# Mutating a minibinder against uridylate kinase

The target was uridylate kinase from Candidatus Cloacimonadota.

Target sequence: MDQNIKRILLKLSGEVLVGDQKFGIDNSAIHQIIEDIIEVYQCGIEIGIVIGGGNIFRASSPLAAGMARINADKIGMLATIQNSIILADKFTNMGIPNQAFSSVDMNSILPVFNSNIANKILSQKKIAIFAGGTGNPFFTTDTAAVLRACEINADLMLKATKVDGVYSTDPKKDKQAIFYPQISYKQILQNKLKVMDLTAVSLAMDNRLLIKVFNVKIKGNIKKAIYIDEIGTLIHSEG

Starting binder: SEEEYLKEIKETIKKYEEKEGYDYDSDYDIYEKWDFTDEEIKSFMKAVKLLKEYAKKNGYSFSSFLYFLFR

The two are predicted to dock like this:
Amino acid sequence: MDQNIKRILLKLSGEVLVGDQKFGIDNSAIHQIIEDIIEVYQCGIEIGIVIGGGNIFRASSPLAAGMARINADKIGMLATIQNSIILADKFTNMGIPNQAFSSVDMNSILPVFNSNIANKILSQKKIAIFAGGTGNPFFTTDTAAVLRACEINADLMLKATKVDGVYSTDPKKDKQAIFYPQISYKQILQNKLKVMDLTAVSLAMDNRLLIKVFNVKIKGNIKKAIYIDEIGTLIHSEG
Amino acid sequence: SEEEYLKEIKETIKKYEEKEGYDYDSDYDIYEKWDFTDEEIKSFMKAVKLLKEYAKKNGYSFSSFLYFLFR
Repeated sequence: MDQNIKRILLKLSGEVLVGDQKFGIDNSAIHQIIEDIIEVYQCGIEIGIVIGGGNIFRASSPLAAGMARINADKIGMLATIQNSIILADKFTNMGIPNQAFSSVDMNSILPVFNSNIANKILSQKKIAIFAGGTGNPFFTTDTAAVLRACEINADLMLKATKVDGVYSTDPKKDKQAIFYPQISYKQILQNKLKVMDLTAVSLAMDNRLLIKVFNVKIKGNIKKAIYIDEIGTLIHSEG
Repeated sequence: SEEEYLKEIKETIKKYEEKEGYDYDSDYDIYEKWDFTDEEIKSFMKAVKLLKEYAKKNGYSFSSFLYFLFR
């Protein structure tokens, strides 16, 4: 892999904000993730961020029972917007230039996402935060991250998870599970490994996007995932 | 016809989306496996690619067109 990584798309679940709480935002957890992102920023890497909203609202919650899917997705979009504003505020308070964008038209709160504007602010070394998913129901935040990564021409998409990467099967249930330091999209499909929803995988493979799945719970792992081949699983189009 | 082609693509994607299950937050258990055959996966991926190309040809963003198609 002959890559000089200059720009990344970082996908975070809302869970990274919850810490040990059951929901919401843990100040210690958000501070740790911000510090880890700043470590990457200080290397001169241009950073786009997509953050989920599951710490605020989950479609599996009792509140969502019987709710129309379109409405559950709209609430999920609003949750990602809340998390994105909070993240932007934390960067600003630490002196890190940034701009959050909304995929949903709400200019009185956030500017609407525009890829030309996003690419410009990224080239100026400002962190871009992409709120509201794709702006449309029926698309996951993973699919939004893939789309944004392609639109900003990211060299690598980082998918933050609670696990070290992709295994052949659940390593907690099978001690013979094999860890993949790298795996092709073809192998993921052949082995039916549900690393993301199939729409996200389809779009990522079609655009030959490099994705690294890694454990964000380990301090400093965002930077390590970029530079250290043994950290996480690199998903690529060709073996 | 073009309308019949788009209908077939829509039905293919809808069928596999229903079988896969939907989670907006993307909080999937990445150790789970898809319950699809190789042929079903190939068909789904081809459908997504063709729909993306159609949206581009007609001036739609992929995400807005797919949402419109499934409303």

All structures and binding outcomes here were predicted from models, not measured.

## Round 1: Y24F+Y67S

The binder's loop residue Y24 lay against target G76, M77, F139 and T141, and its helical Y67 against N136, P137 and F138. The pair was a predicted gain for binding and became the baseline.

F24 kept the backbone hydrogen bond with target T141 and reached T80 and G133, while S67 only grazed N136. This largely nonpolar pocket may prefer a ring without a hydroxyl, though either mutation could have been responsible.

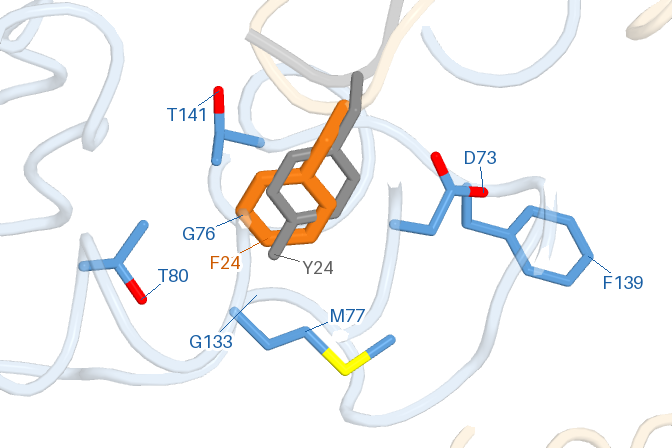
Y24F beside target G76, M77, T80 and T141, with the old side chain gray, the new one orange and target residues blue. The close-ups each come from a single predicted structure, whose polar contacts are dashed; only those that persist from model to model count as bonds in the text.

## Round 2: E20D+E32D

Binder E20 brushed target K194, while E32 held it through a salt bridge and a backbone hydrogen bond. In this binder, the mutations did not appreciably alter predicted binding, so the baseline stayed.

D32 kept the backbone bond and D20 took over the salt bridge, an exchange that probably evened out.

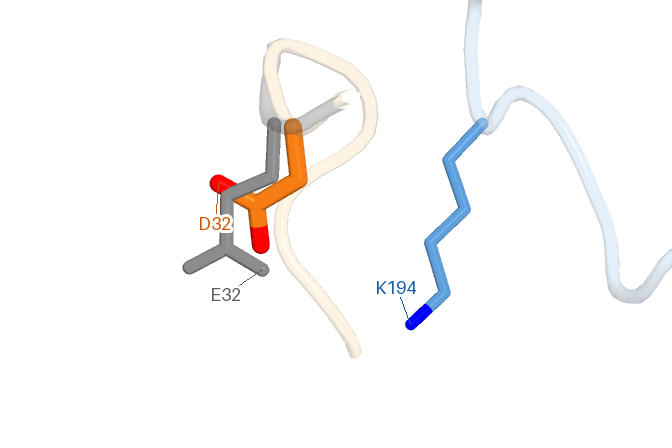
E32D beside target K194.

## Round 3: D25Q+K33E

Binder D25 hydrogen-bonded to the backbone of target G53 and G54, and K33 rested on K192. Once both mutations were introduced, the predicted interaction weakened sharply, and they were dropped.

The variant had no reliable placement, leaving no contacts to interpret. A short aspartate may fit the target's glycine-rich loop better than glutamine, but the charge reversal could also have mattered.

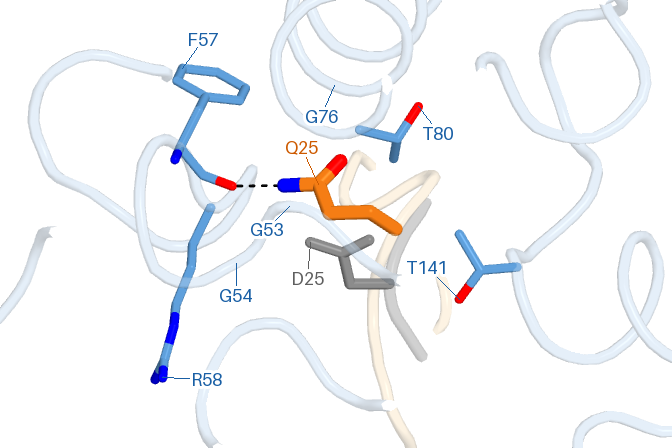
D25Q near target G53, G54, R58 and T141.

## Round 4: E17S+Y31N

Binder E17 hydrogen-bonded to target T199 but sat near the like-charged D197, while Y31 covered V163, Y167, D170 and P171. This pair helped predicted binding and became the baseline.

S17 made only glancing contact. N31 still touched target Y167 and P171, and added hydrogen bonds to the G165 and Y167 backbone. Relieved repulsion, an amide suited to exposed backbone, or both could explain the gain.

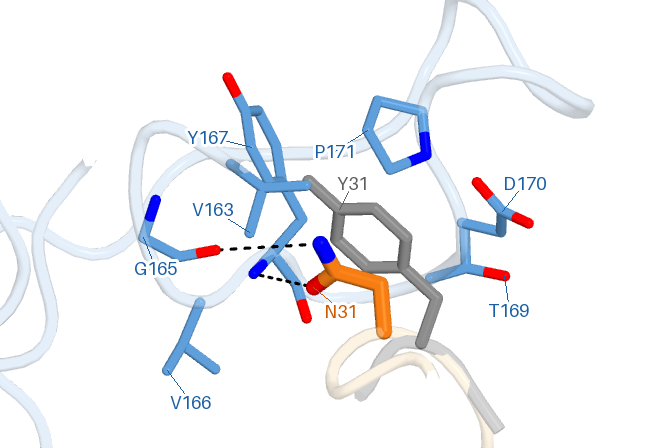
Y31N beside target G165, Y167, D170 and P171.

## Round 5: Y22V+F44H

Binder Y22 lay across target R69 and F138 to T140, with hydrogen bonds to their backbone at F138 and F139, and F44 leaned on L198. The pair was predicted to be binding-neutral and was not kept.

V22 largely lost touch, whereas H44 retained target L198 and hydrogen-bonded to T199. Binder S17 also found target R69 and F138, so new polar contacts may have offset the missing tyrosine.

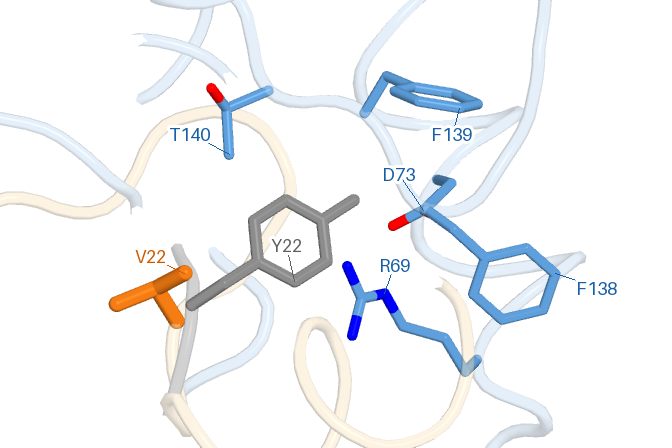
Y22V beside target R69, F138, F139 and T140.

## Round 6: K33R+F36N

Binder K33 rested on target K192 and L193, while F36 touched L198 and bonded to K192 through its backbone. The mutations reduced predicted binding, and the baseline stood.

R33 hydrogen-bonded to the backbone of target S168 and N191. N36 kept its backbone bond but lost L198, and binder E20 let go of that residue too. The new bonds perhaps failed to repay those losses.

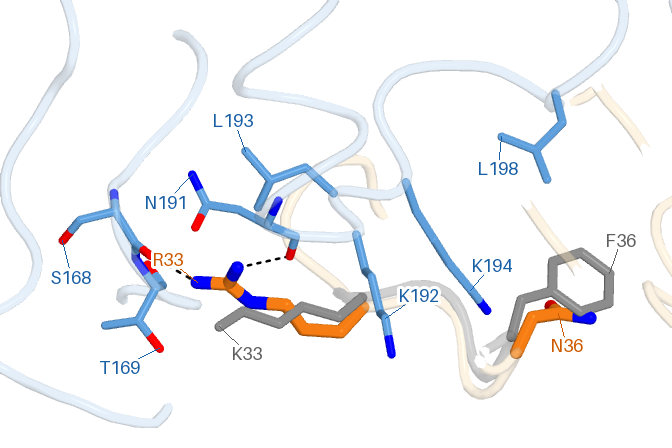
K33R+F36N near target S168, N191, K192 and L198.

## Round 7: E20D+I41V

Binder E20 sat by target D197 and hydrogen-bonded to the L198 backbone, and I41 touched K192 and L198. With both replaced, the modelled interaction persisted essentially unaltered, and neither mutation was kept.

D20 preserved those contacts and added a backbone bond to target K194, while V41 retained only L198. Both shorter side chains seemed tolerable.

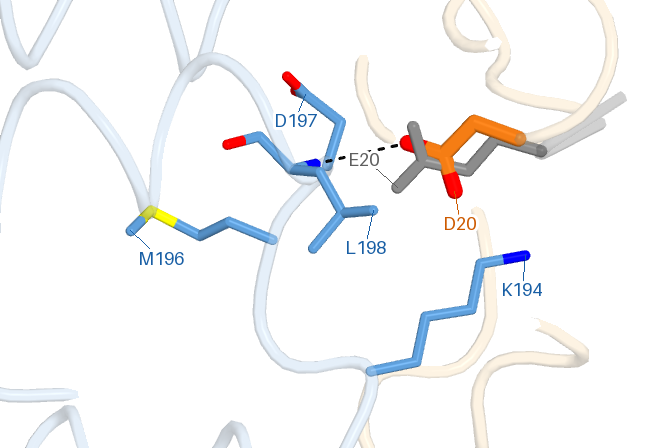
E20D beside target K194, D197 and L198.

## Round 8: I13E+K52A

Binder I13 packed against target F139, and K52 formed a salt bridge with D206. This combination badly hurt predicted binding and was discarded.

E13 traded target F139 for a hydrogen bond to T199, and A52 merely grazed L203. Putting a charge at a hydrophobic contact was plausibly costly, although the shortening at 52 may have contributed.

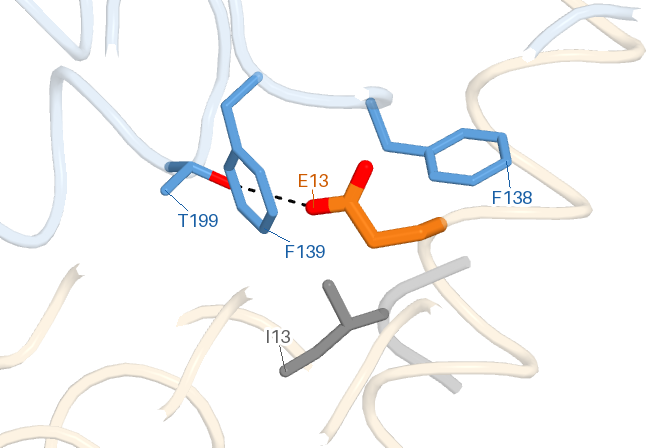
I13E near target F138, F139 and T199.

## Round 9: D27N+L69F

Binder D27 hydrogen-bonded to target S13 and paired with R58, near the like-charged E15, while L69 touched F139. The mutations were a large predicted loss for binding and were dropped.

No dependable bound arrangement emerged. Asparagine cannot form the salt bridge and phenylalanine might crowd the helix, but both explanations remained conjecture.

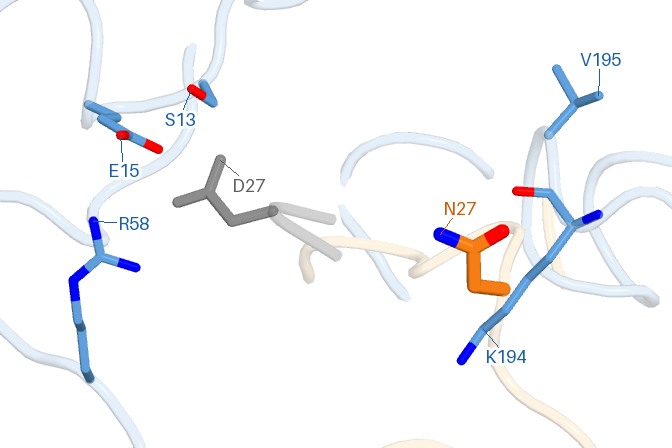
D27N, with the variant laid onto the earlier design's pose, near target S13, E15 and R58.

## Round 10: D27E+F36Y

Binder D27 again started against target S13 and R58, and F36 against K192 and L198. In this binder, the pair lowered predicted binding, leaving the baseline in place.

Both replacements kept their contacts, which therefore explained little. Binder W34 lost target I188 and L189, however, hinting that the larger side chains shifted the loop.

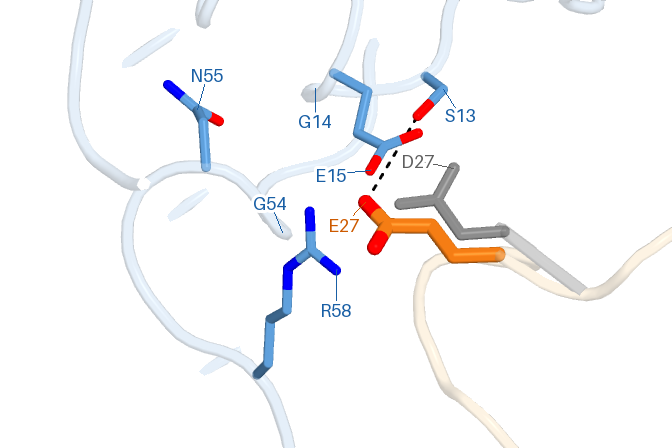
D27E beside target S13, E15 and R58.

## Round 11: E18V+F44I

Binder E18 skimmed target R69 and F138, and F44 leaned on L198. Once these mutations were in, the predicted interaction held about steady, and the baseline was retained.

V18 remained peripheral and I44 still met target L198. As with histidine earlier, preserving that contact seemed to matter more than having phenylalanine.

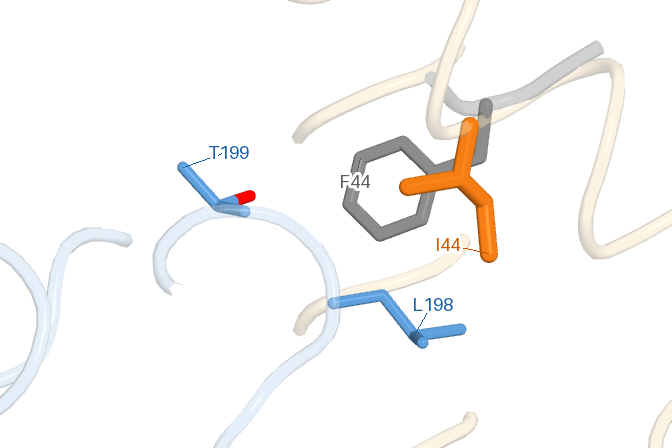
F44I beside target L198 and T199.

## Round 12: M45W+K49Y

Binder M45 packed against target L189 and S202, while K49 lightly touched S202 and D206. The two aromatics hurt predicted binding and were not adopted.

W45 reached target M205 but gave up L189, and Y49 only brushed D206. Flexible methionine may fit this surface better than a rigid indole, though the mutations were not tested separately.

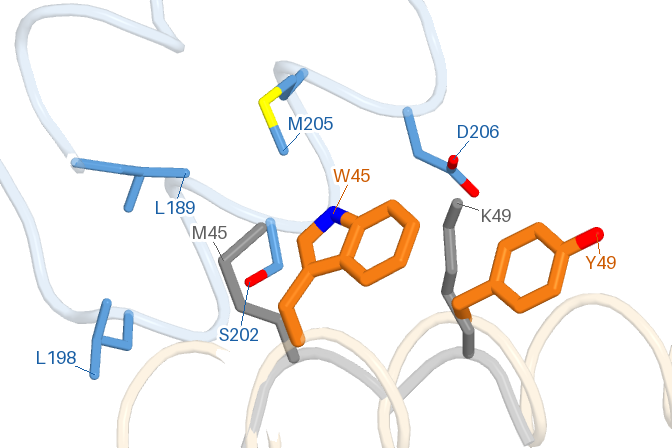
M45W+K49Y near target L189, S202, M205 and D206.

## Round 13: K52E+F65L

Binder K52 formed its salt bridge with target D206, and F65 touched L203. The pair was a predicted gain for binding and became the baseline.

E52 packed against target L203 and D206 and hydrogen-bonded to N207, despite facing a like charge, while L65 made no consistent target contact. The salt bridge thus appeared dispensable. The helices may have settled better, but the contacts did not fully explain the gain.

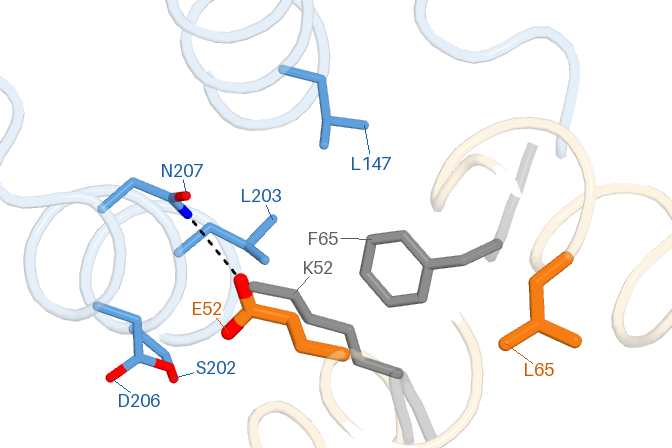
K52E+F65L near target L203, D206 and N207.

## Round 14: F24L+Y28W

Binder F24 filled the pocket around target M77, while Y28 lay on K194 and M196 and hydrogen-bonded to the M196 and D197 backbone. The mutations did not noticeably change predicted binding and were set aside.

L24 kept its backbone bonds to target T141 but lost D73, T80 and G133. W28 moved to a patch including V16, K162 and V216, possibly compensating for the contacts surrendered.

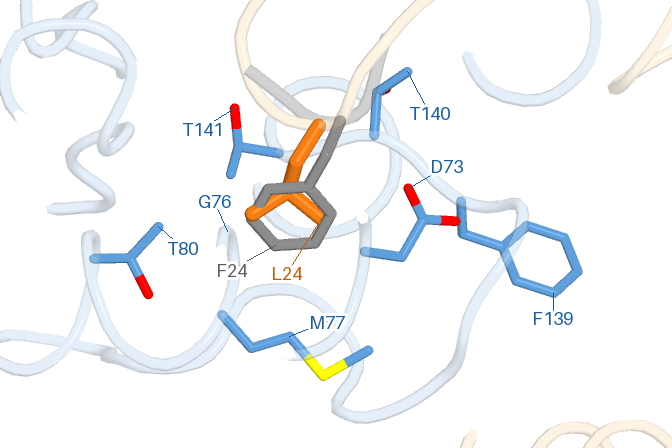
F24L beside target G76, M77, T80 and T141.

## Round 15: I13F+S26G

Binder I13 touched target F139, and S26 hydrogen-bonded to T140 and the D142 backbone. With both mutated, the predicted interaction weakened, so the baseline remained.

F13 kept target F139 and added T199, whereas G26 made only a backbone bond to K159. Losing the hydroxyl and loosening the loop seemed the likelier cause, though phenylalanine's bulk could not be excluded.

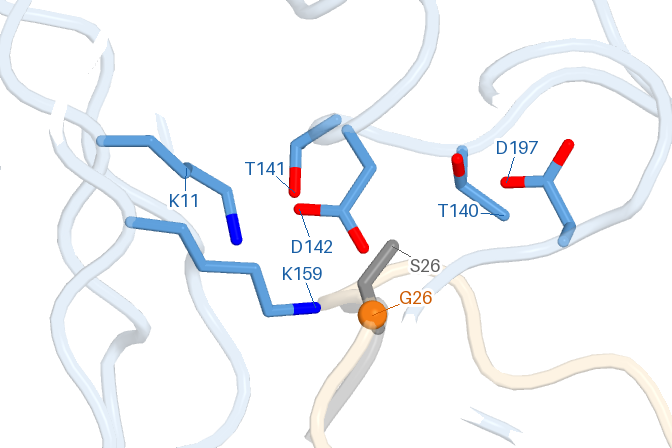
S26G near target T140, D142 and K159.

## The final design

The best design came from round 13 and carried E17S+Y24F+Y31N+K52E+F65L+Y67S. It was predicted to bind far better than the starting binder, with a confidently modelled interface.

Final binder: SEEEYLKEIKETIKKYSEKEGYDFDSDYDINEKWDFTDEEIKSFMKAVKLLEEYAKKNGYSFSSLLSFLFR

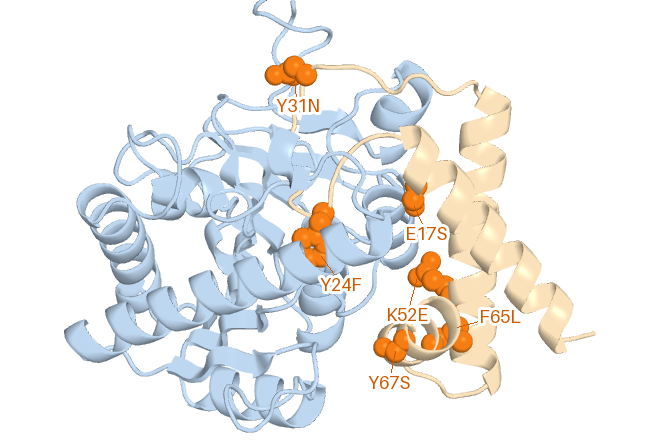
The final complex, with the target pale blue, the binder pale orange and side chains that differ from the start as orange spheres.

## What the target wants

The predictions favored an interface centered on the binder's long loop. Position 24 suited a nonpolar side chain against target M77, and 25 to 27 suited short polar ones: aspartate at the glycine-rich loop, serine at T140 and D142, and aspartate at R58. N31 engaged the Y167 backbone, while binder residues 32 and 34 paired with the backbone of target K194 and K192.

Hydrophobic packing completed the fit. Binder W34, F36, I41, F44, M45 and V48 covered the surface around target L189, L198 and L203, and I13, L66 and F70 met F139. Position 44 tolerated varied side chains, and 52 accepted glutamate reaching target N207.

Because mutations came in pairs, the cautions are tentative. The models argued against disturbing binder residues 25 to 27, replacing I13 with a charged or bulkier residue, adding polarity at 36, or enlarging 45. Extra hydrogen bonds or salt bridges alone were a poor guide to predicted binding.